Nanobody mutations against a Hydrogenophaga NBR1-Ig-like domain-containing protein

Target, NBR1-Ig-like domain-containing protein (possibly a single domain of it): MPDHTAILPGERFTKTWALQNAGSVPWNGRSLVWADDELVISLRNAHGQLQPLLDSHLDSLGRNVAVPTTLPGQLEELSVEFAAPLENCSVASIWRLEDAQGRPCFGPRCFLQAVVTVIGG

Starting binder, a nanobody (VHH): EVQLVESGGGLVQAGDSLRLSCTASGRSIDRYNLAWFRQAPGKEREFVSVIKLFRGRTDYADSVRGRFSISADSAKNTVYLQMNSLKPEDTAVYYCAVVRGGRDFEDITEGLVAHWGQGTQVTVSS

Predicted structure:
Amino acid sequence: MPDHTAILPGERFTKTWALQNAGSVPWNGRSLVWADDELVISLRNAHGQLQPLLDSHLDSLGRNVAVPTTLPGQLEELSVEFAAPLENCSVASIWRLEDAQGRPCFGPRCFLQAVVTVIGG
Amino acid sequence: EVQLVESGGGLVQAGDSLRLSCTASGRSIDRYNLAWFRQAPGKEREFVSVIKLFRGRTDYADSVRGRFSISADSAKNTVYLQMNSLKPEDTAVYYCAVVRGGRDFEDITEGLVAHWGQGTQVTVSS
């Protein structure tokens, strides 16, 4: 599902990301974890101004998806189920890979996102 | 909509302790970072402490580290600030806030605040 896909209020949907281990180290004990509490994105408003999404919540069924052991070169598809809010708005959810200790596996610019626009009602 | 109500402020003497409470309504706090800010007369509002409920992490401004302790009771939708060894310099209006983003990416500032409480006055006399 592409970012900024139009979604009906309250609609459930699944976002799937394909991740490849492009490094030389196996991924063991890693998880895809909800990260809205540490990262924020900005979207442009109707006037072209970037505004941070401070109170924009795209609810998910869970906040942690276990990543299977992933050898160098292997590709994994990871899915999260979301529920759109009841209000017409653009909403986002930010996710990142974390190790078994809950630390980010990569730098702060290496995250995944789901962004939808809720229209209808 | 999230609403935040602070309580527990008052007048105390230097060296005393005080516990502030912040109760949220409208949504569960488990999806938020909850922070305390304070504003002394004639000064800008400044960060005091934060708790990240999903990750269970806390942090403090250097000026209060070791004296203040932030905690939460998710069942009561409430965040607490235990303030020990109070100094006259701690005199301020204390605000509870819902913040987004944080420590791992950039310092917590007012620009990351989604919702403010009304504030509670803490006055520490000499």

The site was largely acidic. The binder's CDR1 lay against target Asp37, His57, Asp59 and Arg63. CDR2 covered target Val33 and Trp34 and formed salt bridges with Asp37, Glu38 and Glu98, while CDR3 reached target Asp36, Leu54 and Asp55. Numbering is sequential along each chain and follows no antibody scheme.

All structures and binding outcomes here were computed, not measured. Each candidate was built on and compared with the incumbent, the best design at that point.

1. p.Arg100Val + p.Arg103Tyr yielded a binder predicted to grip less firmly than the starting design. In CDR3, Arg100 had formed a salt bridge with target Asp36 and hydrogen bonds to the backbone of target Leu53 and Ser56. Valine offered only nonpolar contact with target Val40 and Leu54, and Tyr103's new contact with target Pro108 apparently did not compensate.

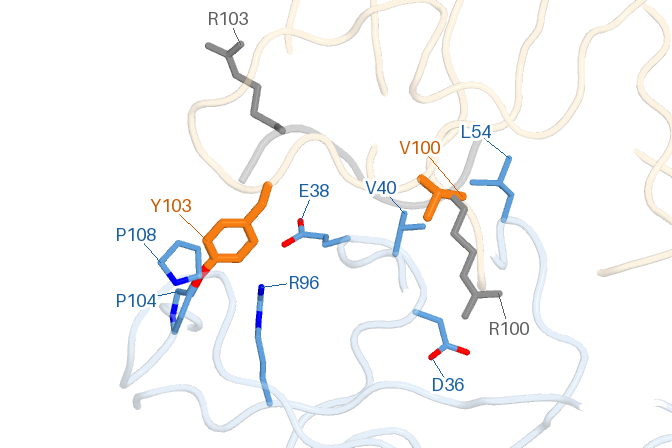
p.Arg100Val + p.Arg103Tyr near target Asp36, Leu54 and Pro108, with old side chains gray, new ones orange and target residues blue. In every panel, a dashed line is a polar contact in that particular model; the text counts only contacts that most of the models share.

2. p.Arg100Val + p.Gly102Ile was a predicted loss for binding. Binder Arg100's polar contacts vanished again, with valine now against target Pro52. Isoleucine, like glycine before it, only grazed target Asp37 and Glu38. The binder shifted, and its Asn33 and Arg55 lost packing against target Asp37.

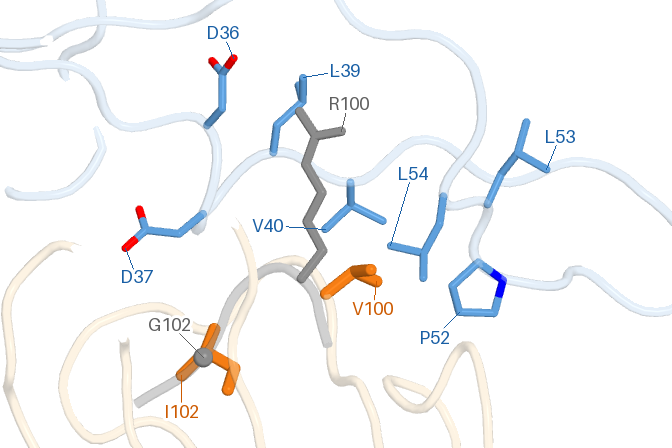
p.Arg100Val + p.Gly102Ile near target Asp36, Asp37, Pro52 and Leu54.

3. The binder received p.Phe54Val + p.Asp104Tyr, and predicted binding declined steeply. In CDR2, Phe54 had rested against target Val33, Trp34 and Arg63, whereas CDR3's Asp104 had no steady partner. The candidate could not be placed reliably, so loss of the aromatic ring was only a plausible cause.

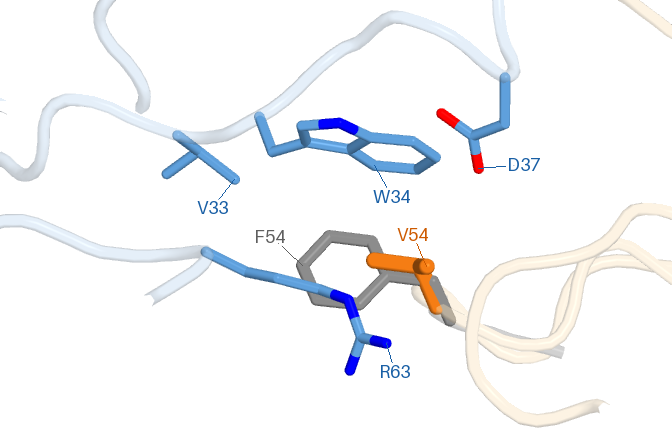
p.Phe54Val beside target Val33, Trp34 and Arg63.

4. p.Arg55Tyr + p.Gly111Phe gave a far weaker modelled grip. Binder Arg55 had paired with target Asp37, Glu38 and Glu98, salt bridges that neutral tyrosine cannot make. Phenylalanine also added bulk where CDR3's Gly111 had skimmed target Leu54. No dependable complex emerged to show either effect.

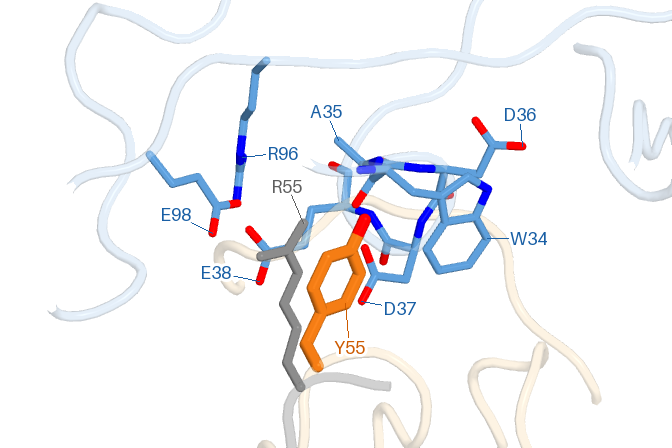
p.Arg55Tyr, overlaid on the earlier design's pose, near target Asp37, Glu38 and Glu98.

5. p.Gly102Ile + p.Arg103Tyr was a predicted gain and became the incumbent. This previously loose stretch of CDR3 now made backbone-to-backbone hydrogen bonds, Ile102 with target Asp37 and Tyr103 with target Glu38. The tyrosine also lay against target Pro104 and Pro108, good partners for an aromatic ring. Target Glu38 gained a backbone hydrogen bond with binder Asp104 but lost its salt bridge with binder Arg57. Each mutation had lost alongside p.Arg100Val, suggesting that the valine had been costly or that the two worked best together.

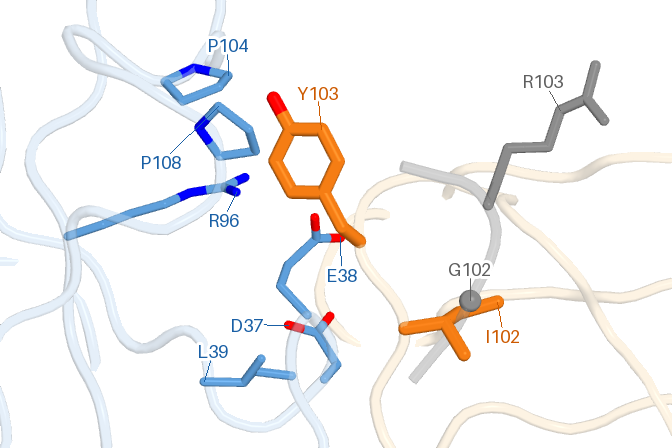
p.Gly102Ile + p.Arg103Tyr near target Asp37, Glu38, Pro104 and Pro108, with the old binder overlaid on the new pose.

6. With p.Leu53Val + p.Leu112Lys, computed binding improved, and this candidate became the incumbent. Position 53 in CDR2 had no steady target contact before or after, and position 112 in CDR3 lost a marginal one with target Val40. Binder Asp30 regained a backbone hydrogen bond to target Arg63, while binder Arg27 lost a salt bridge to target Asp55. The contacts did not clearly explain the gain.

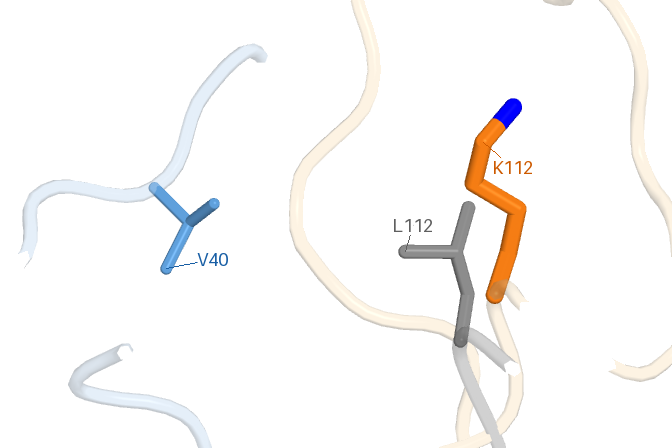
p.Leu112Lys with target Val40.

7. p.Phe54Ala + p.Arg55Phe produced a binder expected to hold far less firmly than the incumbent, with no trustworthy placement. CDR2 lost both the ring that had covered target Val33 and Trp34 and the charge facing the acidic cluster. A ring one position along apparently could not replace them.

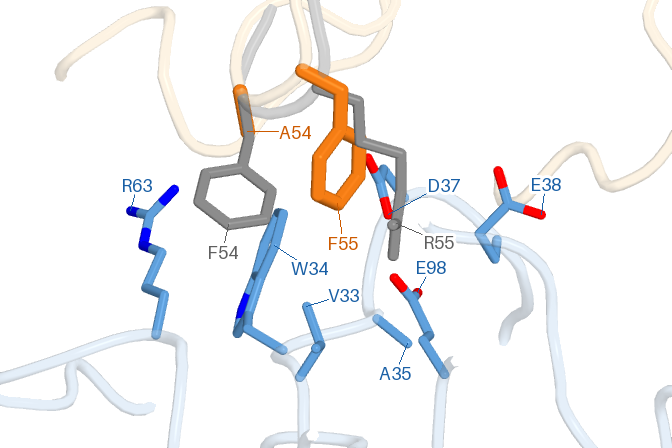
p.Phe54Ala + p.Arg55Phe, overlaid on the earlier design's pose, near target Trp34, Asp37 and Glu38.

8. p.Arg31Lys + p.Arg100Asn was a loss for modelled binding. In CDR1, lysine kept the salt bridge to target Asp59 and added a hydrogen bond to target His57. The incumbent's Arg100 lay along target Val40 and Leu54, which the shorter asparagine scarcely reached, making that mutation the likelier cause.

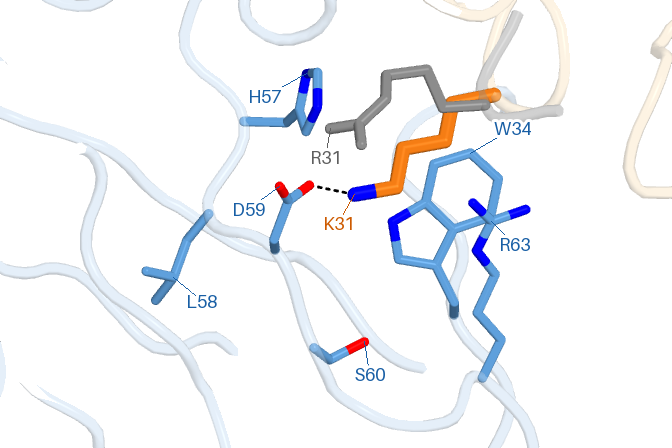
p.Arg31Lys among target Trp34, His57, Asp59 and Arg63.

9. The mutations p.Ile102Gly + p.Ala114Ser were made, and predicted binding fell sharply. Serine preserved CDR3's contact with target Leu54. Glycine lost the backbone bond to target Asp37, and binder Asp104 lost its bond to target Glu38, suggesting that a more flexible loop held its backbone in place less well.

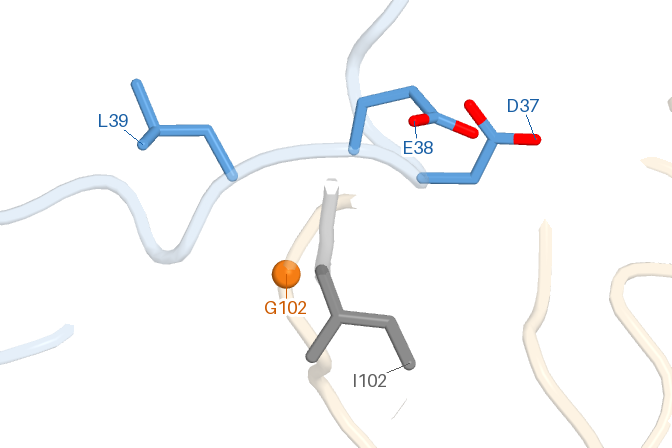
p.Ile102Gly beside target Asp37, Glu38 and Leu39.

10. p.Arg31Gln + p.Tyr32Leu yielded a weaker predicted grip. Glutamine hydrogen-bonded to target His57 and Asp59 but lacked the charge for a salt bridge, and leucine lost tyrosine's hydrogen bond to target Asp55. Binder Asp30 also let go of target Arg63, so the cost may have been spread across CDR1.

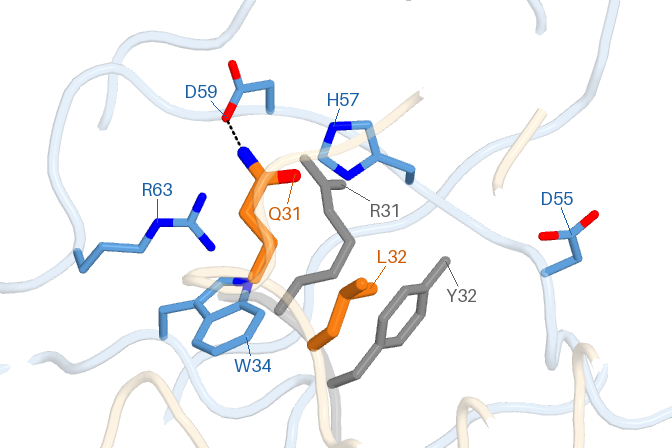
p.Arg31Gln + p.Tyr32Leu near target Asp55, His57, Asp59 and Arg63.

11. p.Ile102Arg + p.Tyr103Pro was a computed loss for binding. Arginine retained the backbone bond to target Asp37. Proline, which has neither an amide hydrogen nor an aromatic ring, lost the backbone bond to target Glu38 and the packing against target Pro104 and Pro108, probably accounting for the decline.

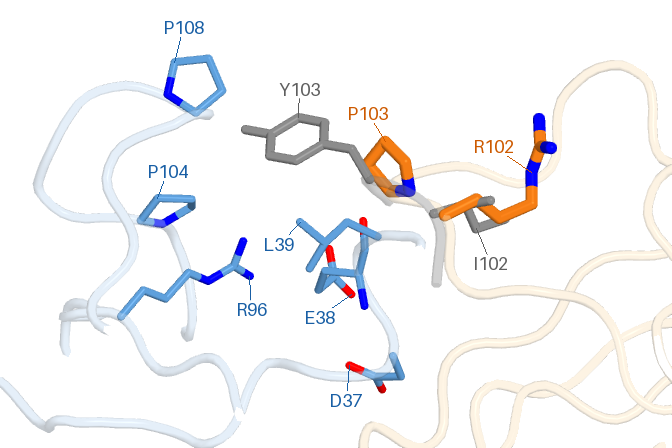
p.Ile102Arg + p.Tyr103Pro near target Asp37, Glu38, Pro104 and Pro108.

12. The binder took p.Arg31Pro + p.Asp104Ser, and the modelled outcome was a large decline. Proline still touched target Trp34 and His57 but could not pair with Asp59, while serine lost the backbone bond to target Glu38. Binder Asp30 and Tyr32 also lost hydrogen bonds, perhaps because proline distorted CDR1.

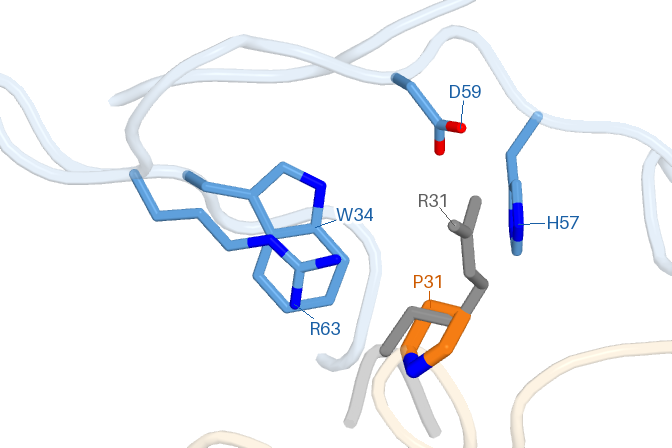
p.Arg31Pro among target Trp34, His57 and Asp59.

13. p.Phe54Tyr + p.Ile102Gly gave a binder predicted to grip far less firmly. Tyrosine stayed against target Trp34 and Arg63 but left Val33. With glycine, the same CDR3 backbone bonds disappeared as in candidate 9, so the added hydroxyl could not be blamed separately.

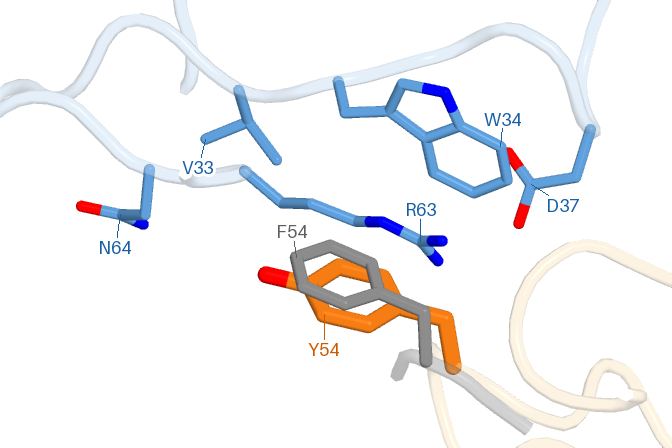
p.Phe54Tyr beside target Val33, Trp34 and Arg63.

14. p.Arg100Leu + p.Asp104Thr was a large predicted loss. Leucine kept arginine's packing against target Val40 and Leu54 but removed a positive charge near an acidic surface. Threonine, like serine earlier, lost the backbone bond to target Glu38. Either change could have contributed.

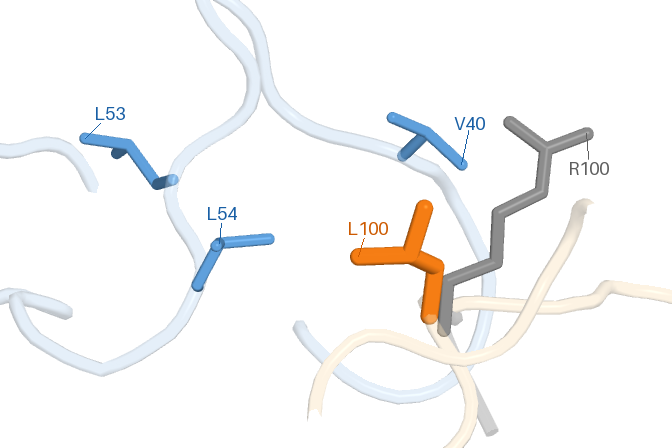
p.Arg100Leu beside target Val40 and Leu54.

15. After p.Asp30Arg + p.Gly101Asn, computed binding declined greatly, and the binder's position was uncertain. Binder Asp30 had formed a salt bridge with target Arg63, which arginine would be expected to repel. Binder Gly101 had skirted the target from Asp36 to Val40, possibly leaving no room for a side chain.

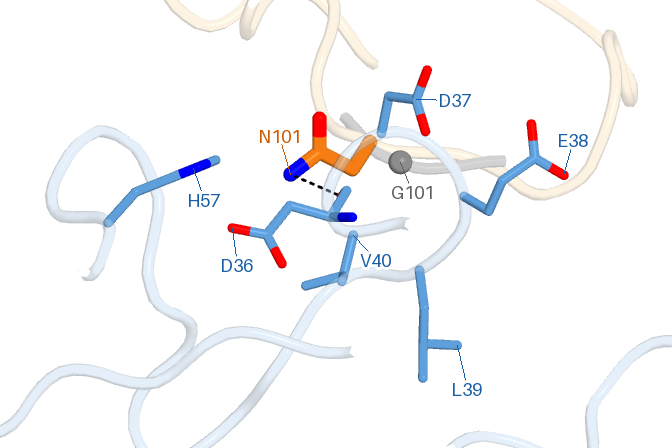
p.Gly101Asn near target Asp36, Asp37, Glu38 and Val40.

16. p.Ile102Arg + p.Tyr103Arg yielded a looser modelled grip. Both arginines kept their backbone bonds, but binder position 103 lost target Pro104, and binder Asp104 lost its bond to target Glu38. Extra positive charge apparently did not make up for this, even beside acidic residues.

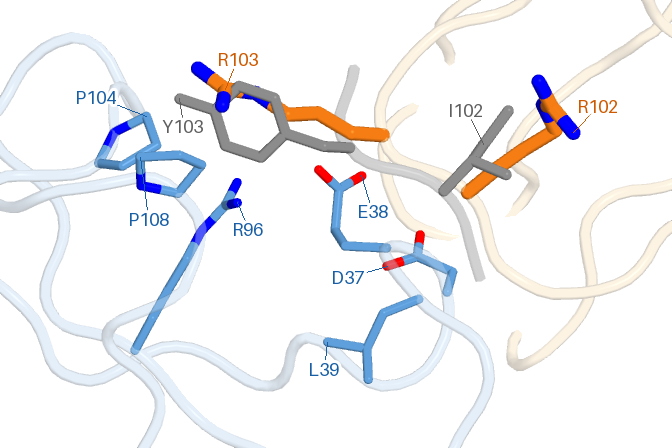
p.Ile102Arg + p.Tyr103Arg near target Asp37, Glu38, Pro104 and Pro108.

The best design was candidate 6, carrying p.Leu53Val + p.Gly102Ile + p.Arg103Tyr + p.Leu112Lys. It was predicted to bind far better than the starting design, with a confidently modelled interface.

Final sequence: EVQLVESGGGLVQAGDSLRLSCTASGRSIDRYNLAWFRQAPGKEREFVSVIKVFRGRTDYADSVRGRFSISADSAKNTVYLQMNSLKPEDTAVYYCAVVRGIYDFEDITEGKVAHWGQGTQVTVSS

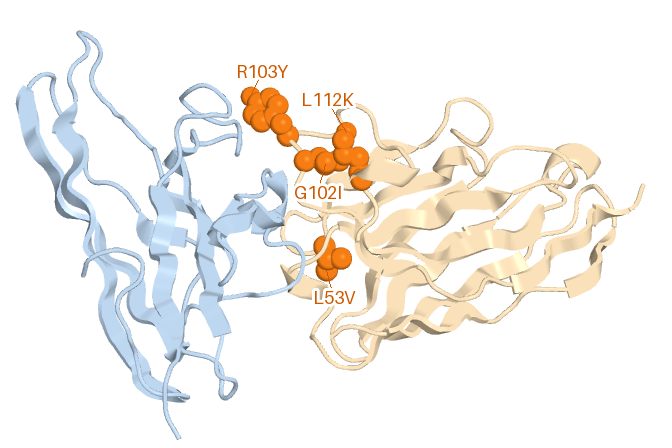
The whole final complex, with the target pale blue, the binder pale orange and side chains that differ from the start as orange spheres.

The predictions favored a binder that engaged target Asp37 and Glu38 through both charge and backbone bonds, with Lys52 and Arg55 in CDR2 supplying the first and Ile102, Tyr103 and Asp104 in CDR3 the second. They favored aromatic rings at binder position 54, against target Val33 and Trp34, and at binder position 103, against the target's prolines. Binder position 100 did best with long, basic arginine. In CDR1, the preferred pattern was acidic Asp30 opposite target Arg63, basic Arg31 opposite target Asp59, and Tyr32 hydrogen-bonded to target Asp55. Binder Val53 and Lys112 helped as a pair, for no evident reason.

Because mutations came in pairs, these single-position preferences remained inferences. On that basis, the predictions argued against stripping the binder's ring at 54 or charge at 55, reversing its charge at 30, enlarging Gly101, returning 102 to glycine, or placing proline at 31 or 103.